Improving the predicted binding of a nanobody to a YggU family protein

The target is a YggU family protein from the Parcubacteria group, possibly a single domain of it.

Target sequence: MLIKVRVTVGARAEKVVKKTDDLYVVSVKEKAEQNEANKRVLEIFRKLYPRKSVRIVKGHHSPSKIVEVG

Starting nanobody: QVQLQESGGGLVQAGGSLRLSCAASGRTSSIQAFGWFRKAPGKEREFVAAIVWFSGYAYYADSVKGRFAFSRDNAKNTVYLQMNSLKPEDTAVYYCVAGLEFVFKNPREEDYDYWGQGTQVTVSS

In silico complex, binder last:
Amino acid sequence: MLIKVRVTVGARAEKVVKKTDDLYVVSVKEKAEQNEANKRVLEIFRKLYPRKSVRIVKGHHSPSKIVEVG
Amino acid sequence: QVQLQESGGGLVQAGGSLRLSCAASGRTSSIQAFGWFRKAPGKEREFVAAIVWFSGYAYYADSVKGRFAFSRDNAKNTVYLQMNSLKPEDTAVYYCVAGLEFVFKNPREEDYDYWGQGTQVTVSS
């Protein structure tokens, strides 16, 4: 399953909203650089989908990401 | 508008258990999370637990981990907090909360849009 994720980095507070089954809007406190924001996005989705594989398949360096949930 | 109705509070001896319930009514389709905060006399309100509505993933303040279990019943728009191994320091008014977004790190009072009226939990030594 492919999920579109719109990410804001360096935010004051962490916030997550599920817009549709395949679209989330996410704010993380981590910054974009050194994969910190991507690591936090993966942690969030692993908590939401605890028995499934989770990886970013597109947009590693972009606020518009695609996350694959296996 | 969303209304939250808590129940299940009361008096219990230390080491005992209580189960709090919170039923949501009104325009509930946009709710993304439920939670519990508590207010003890002389203390600020503090985060207790939250649950992501659509996934059922629950998370807790360090002070209650392993003792409290948060769960949901989607069909009834109701969430439950099972409180085990209660201590006198758990004595507080417990508030059910609901939010239009959810927060894993450092949940704050302002992150939640709707608040119940509170239910008293008293743990005697």

Residues are numbered sequentially along each chain, not by an antibody scheme. All structures and binding outcomes here are predicted, not measured.

The target's site combines a strand, Ala13 to Lys18, with nearby Tyr24 and a helix face bearing Arg40, Ile44, Lys47 and Leu48. Its loop residues Arg12, Lys29 and Glu30 add further charges. The nanobody starts with CDR3 along the strand and reaching to the helix, CDR2 against target Lys47 and Leu48, and CDR1 at target Val17 and Lys18. Each design is made from, and compared with, the best so far, called the working design.

1. Phe104Lys, in CDR3, is strongly disfavored by the calculation. The phenylalanine lies against target Ile44, Lys47 and Leu48, and with lysine the nanobody cannot be placed reliably. Another positive charge probably suits this lysine- and arginine-rich site poorly.

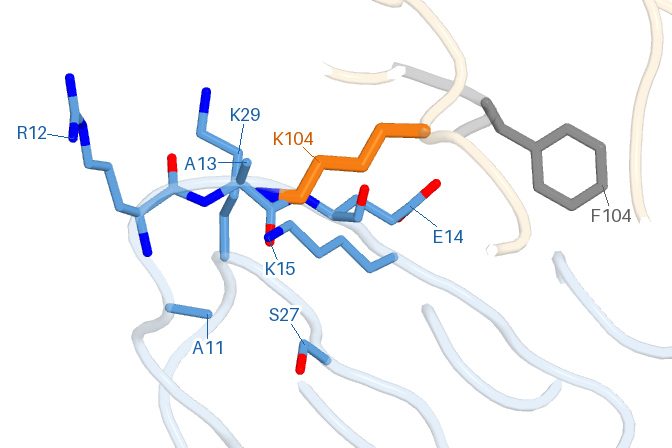
Phe104Lys is overlaid on the earlier pose near target Arg12, Glu14 and Lys15, with the old side chain gray, the new one orange and target residues blue. Only one of the repeated predictions is pictured each time, with dashes for its possible hydrogen bonds; the discussion ignores those that don't recur across predictions.

2. Phe54Asp, in CDR2, reduces predicted binding. The ring rests against target Lys18, Tyr24 and Leu48, whereas aspartate makes only a salt bridge to that lysine. Binder Phe102 also loses its nonpolar contacts. The new charge pair apparently cannot repay the lost packing.

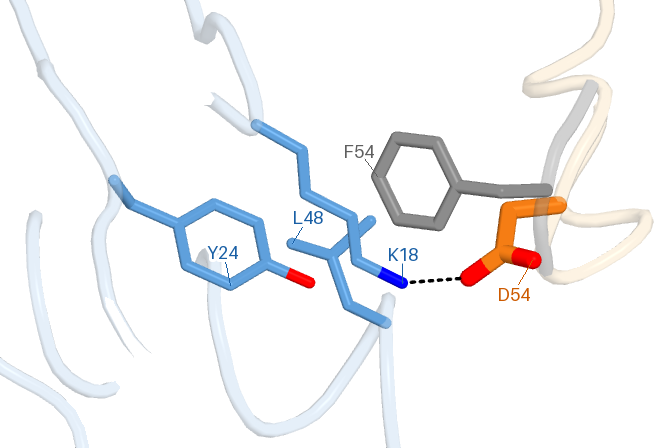
Phe54Asp is shown with target Lys18, Tyr24 and Leu48.

3. Leu100Tyr, Glu101Trp and Phe104Trp together give a much poorer predicted binder, with no dependable model of the complex. These CDR3 replacements add bulk and remove the acid that pairs with target Lys15. Either effect could be responsible.

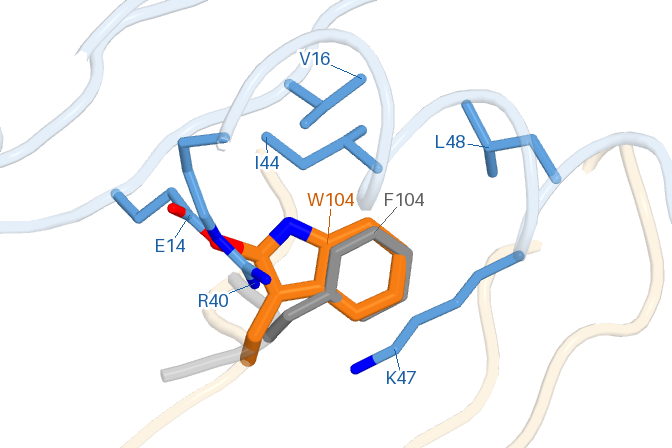
Phe104Trp is shown with target Glu14, Ile44, Lys47 and Leu48.

4. With Phe104Asn, computed binding goes up, and this becomes the working design. Asparagine gives up the ring's helix contacts but pairs backbone to backbone with target Glu14 and adds a further hydrogen bond to it. Binder Arg108 and Asp111 now reach target Arg12, although binder Lys105 loses its salt bridge to target Glu30. A small, neutral, polar residue may let CDR3 settle better along the strand.

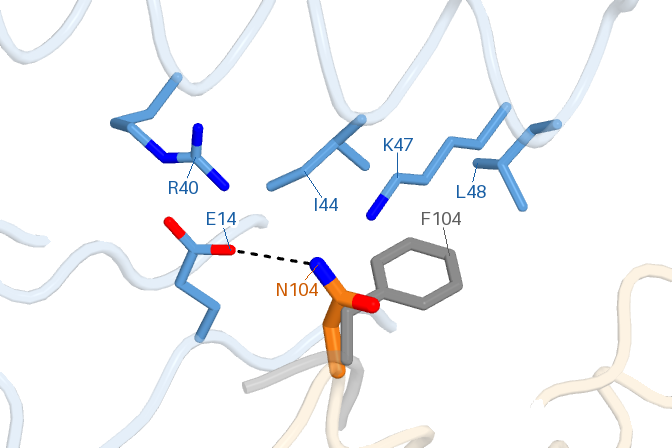
Phe104Asn is shown with target Glu14, Arg40 and Ile44.

5. Gln32Glu in CDR1, with Phe102Glu and Val103Tyr in CDR3, sharply reduces predicted binding. The original residues meet target Lys18, Val16 and Lys15, respectively, and the variant has no clear placement. Putting a charge against the nonpolar valine is one plausible cause.

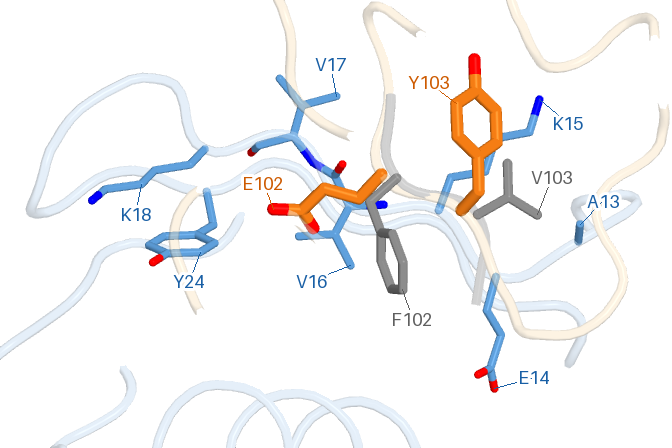
Phe102Glu and Val103Tyr are overlaid on the earlier pose near target Lys15 and Val16.

6. Tyr57Trp, Leu100Ala and Lys105Arg are strongly favored as a set by the calculation, and join Asn104 in the working design. In CDR2, tyrosine touches only target Lys47, while the larger tryptophan also covers target Ile44 and Leu48. The arginine forms salt bridges with target Glu14 and Glu30, which may offset its closeness to positive target Arg40. Binder position 100 only grazes target Val17, before and after.

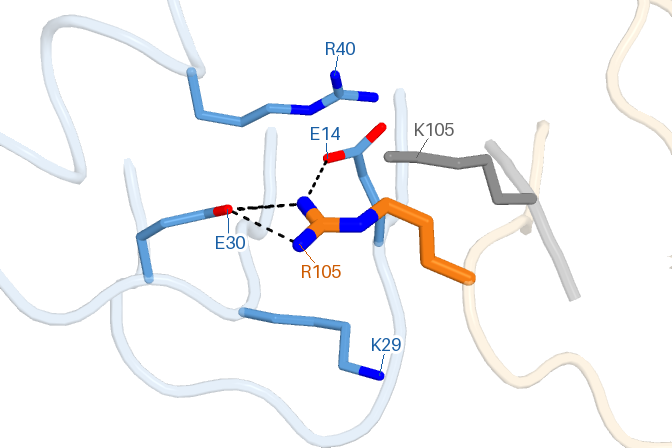
Lys105Arg is shown with target Glu14, Lys29, Glu30 and Arg40.

7. Computed binding falls steeply with Trp57Tyr, Ala100Leu and Arg105Ser. Tyrosine retreats to target Lys47, and serine trades the arginine's salt bridges for a hydrogen bond to the backbone of target Glu14. Both losses may contribute.

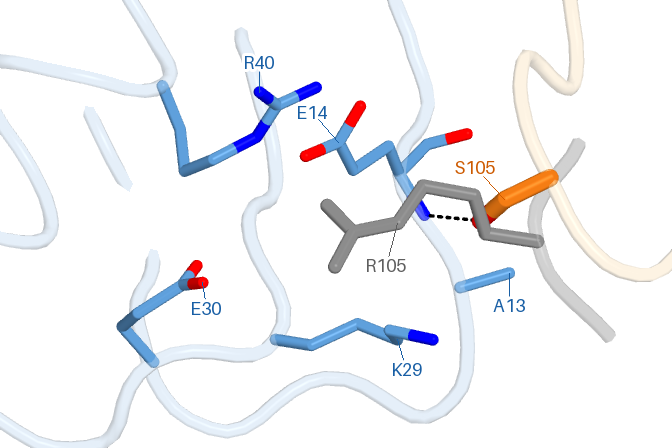
Arg105Ser is shown with target Glu14, Glu30 and Arg40.

8. Val52Ala, in CDR2, leaves predicted binding about unchanged and is not kept. The valine's contact with target Leu48 disappears, while binder Phe54 gains one with target Val16. The lost contact seems dispensable, perhaps because other CDR2 residues cover the same leucine.

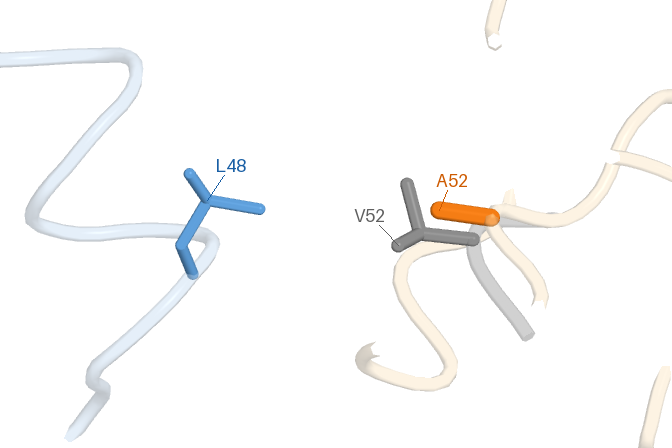
Val52Ala is shown with target Leu48.

9. Arg105His, Arg108Ser and Asp111Ser make a far poorer predicted binder, whose position on the target is uncertain. The replacements remove the CDR3 side chains that engage target Glu14, Glu30 and Arg12, so the loop probably loses much of its polar anchoring.

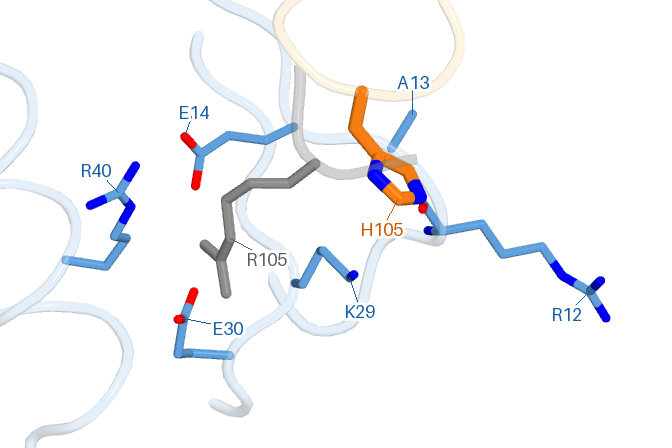
Arg105His is shown with target Arg12, Glu14, Glu30 and Arg40.

10. Phe102Tyr greatly reduces predicted binding. The phenylalanine sits against target Val16 and shares a backbone hydrogen bond with it, but tyrosine yields no reliable complex. Since only a hydroxyl is added, this spot may lack the room or a polar partner for it.

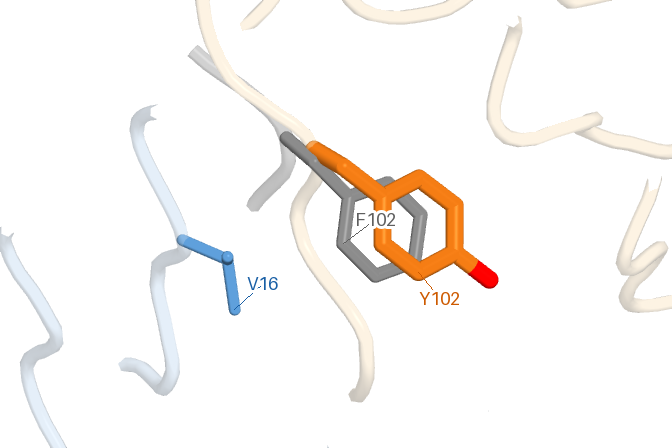
Phe102Tyr is shown with target Val16.

11. With Trp57Tyr, Ala100Asn and Arg105Gly, computed binding goes down. Tyrosine hydrogen-bonds to target Lys47 but covers less of the helix, and glycine merely brushes target Ala13. The contacts do not explain why this costs less than design 7, which also loses the arginine.

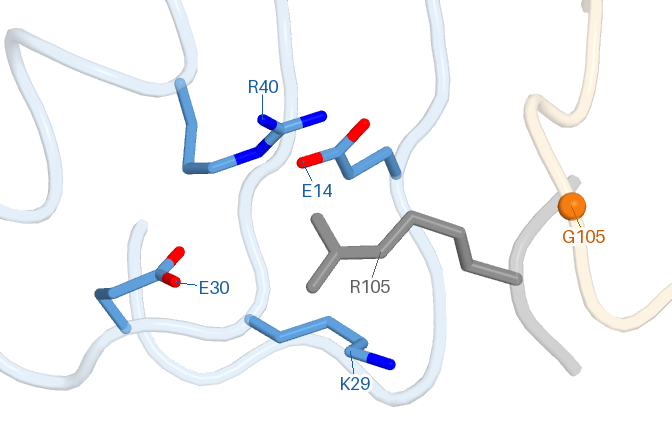
Arg105Gly is shown with target Glu14, Lys29, Glu30 and Arg40.

12. The calculation strongly disfavors Phe102Trp, Asn104Phe and Asp111Gly together, and finds no convincing arrangement. The set enlarges the ring beside target Val16, undoes design 4 and removes the salt bridge to target Arg12. The share of each is unknown.

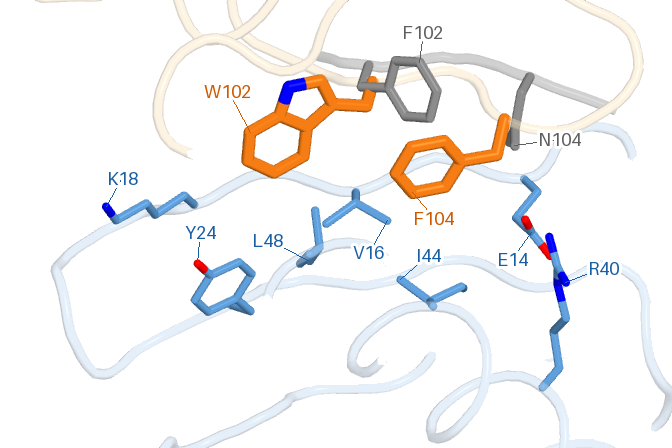
Asn104Phe and Phe102Trp are shown with target Glu14, Val16, Ile44 and Leu48.

13. Trp57Tyr alone gives a poorer predicted binder. Tyrosine gains a hydrogen bond to target Lys47 but loses target Ile44 and Leu48. This isolates a benefit of the tryptophan from design 6, probably its broader nonpolar cover of the helix.

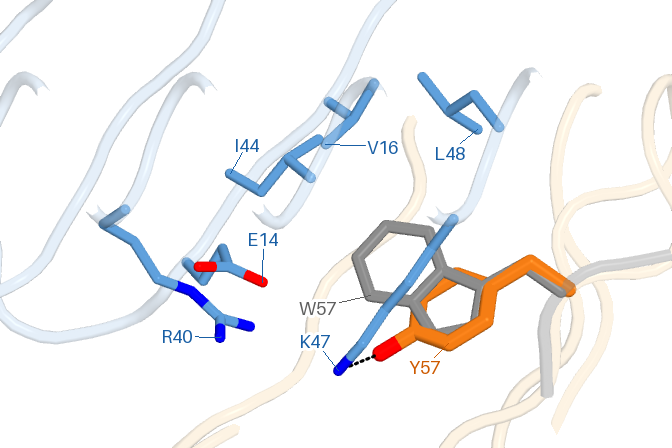
Trp57Tyr is shown with target Ile44, Lys47 and Leu48.

14. Phe54His, Phe102Leu and Asp111Gln lower computed binding sharply, leaving no trustworthy model. The ring by target Tyr24 becomes more polar, the ring by target Val16 is gone, and target Arg12 loses its acidic partner. Any of these could matter.

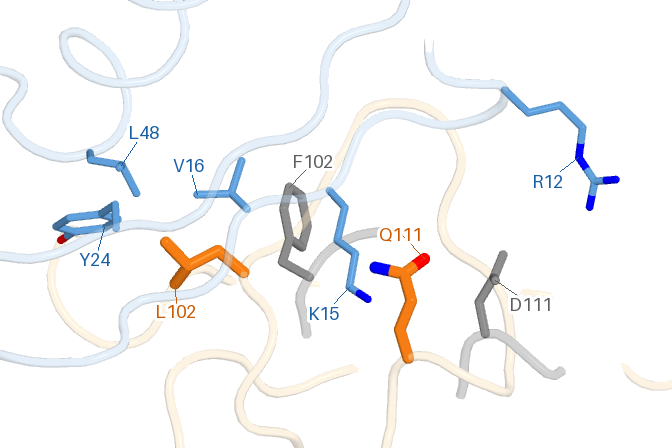
Phe102Leu and Asp111Gln are shown with target Arg12, Val16 and Tyr24.

15. Glu101Tyr is heavily disfavored by the calculation. Tyrosine lies against target Lys15 and Val17 but cannot keep the glutamate's salt bridge to the lysine. Binder Arg108 now sits near that positive charge, and binder Trp57 loses target Ile44 and Leu48. The acid appears to help seat the wider interface.

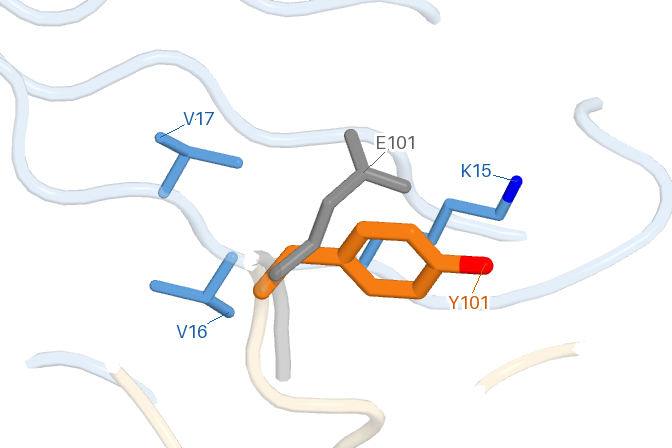
Glu101Tyr is shown with target Lys15, Val16 and Val17.

16. Arg108Pro makes a much poorer predicted binder. The arginine rests against target Arg12 despite their like charges, and the proline variant has no settled placement. Proline restricts the backbone, so a distorted CDR3 may matter as much as the lost contact.

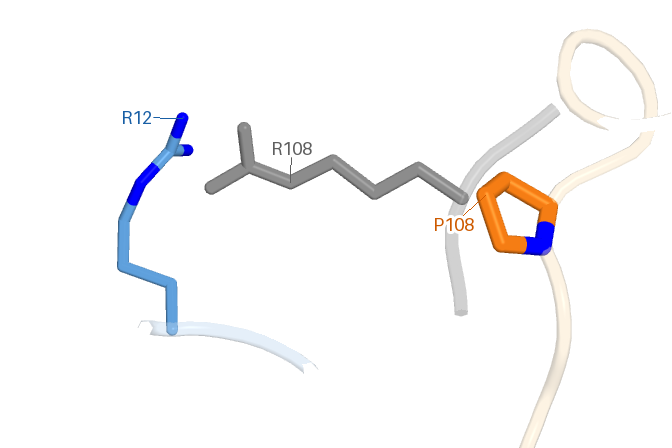
Arg108Pro is shown with target Arg12.

17. With Gln32Asn, Ser55Ala and Arg105Ser, predicted binding is greatly reduced. Asparagine keeps the hydrogen bond to the backbone of target Lys18, and alanine, in CDR2, still touches target Leu48. The lost salt bridges to target Glu14 and Glu30 are the likeliest cause, though they are not tested alone.

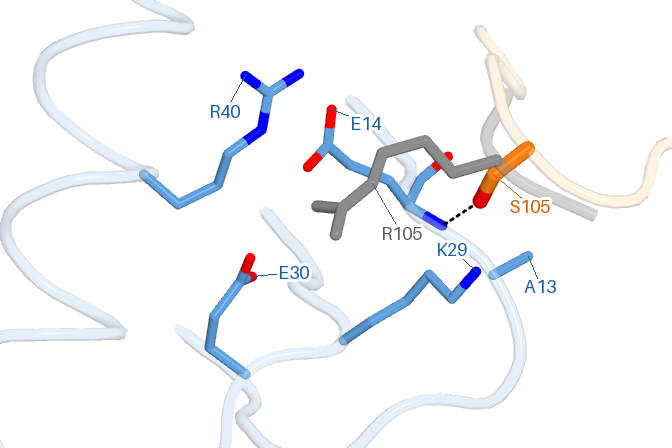
Arg105Ser is shown with target Ala13, Glu14, Lys29 and Glu30.

18. Ser55Asp, Phe102Leu and Arg105Gln send computed binding far down, and the complex cannot be modelled with confidence. A charge beside target Leu48, a missing ring at target Val16 and a neutral residue facing target Glu14 and Glu30 are all possible reasons.

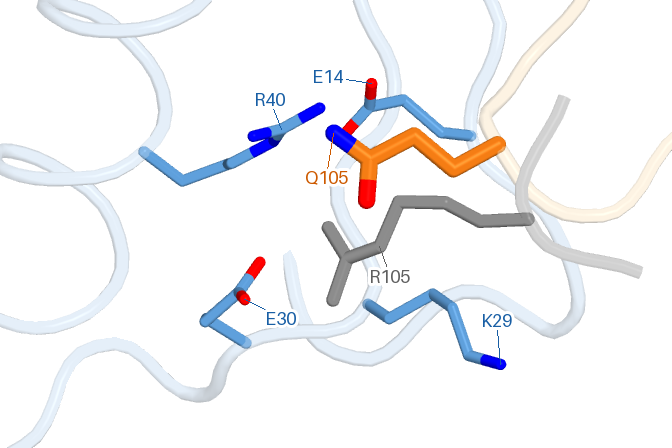
Arg105Gln is overlaid on the earlier pose near target Glu14, Glu30 and Arg40.

The best overall is design 6, which carries Tyr57Trp, Leu100Ala, Phe104Asn and Lys105Arg. It is a far better predicted binder than the start, and its interface is modelled with confidence.

Final sequence: QVQLQESGGGLVQAGGSLRLSCAASGRTSSIQAFGWFRKAPGKEREFVAAIVWFSGWAYYADSVKGRFAFSRDNAKNTVYLQMNSLKPEDTAVYYCVAGAEFVNRNPREEDYDYWGQGTQVTVSS

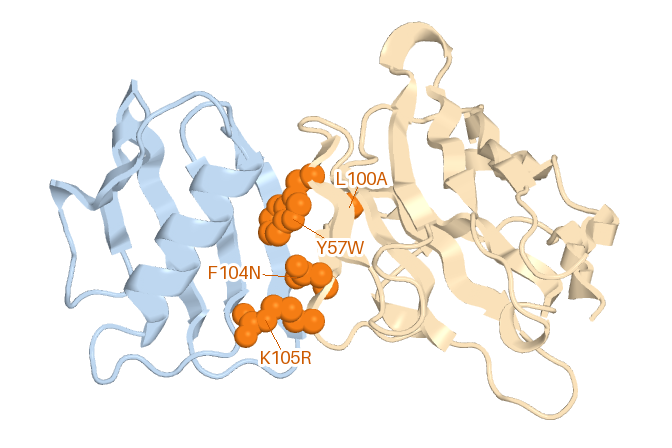
The final complex is shown with the target pale blue, the binder pale orange and side chains that differ from the start as orange spheres.

Against this target, the predictions favor aromatic cover around its Leu48, supplied by binder Phe54 and Trp57, while neighboring position 52 tolerates a smaller side chain. Along the strand, they favor an acid at binder 101 for target Lys15, phenylalanine at 102 for target Val16, and a small, neutral hydrogen-bonding residue, asparagine, at 104 for target Glu14. The best model also pairs binder Arg105 with target Glu14 and Glu30, and binder Asp111 with target Arg12, although these positions change only in combination with others. The predictions argue against an acid at binder 54, tyrosine at 57, 101 or 102, lysine at 104 and proline at 108.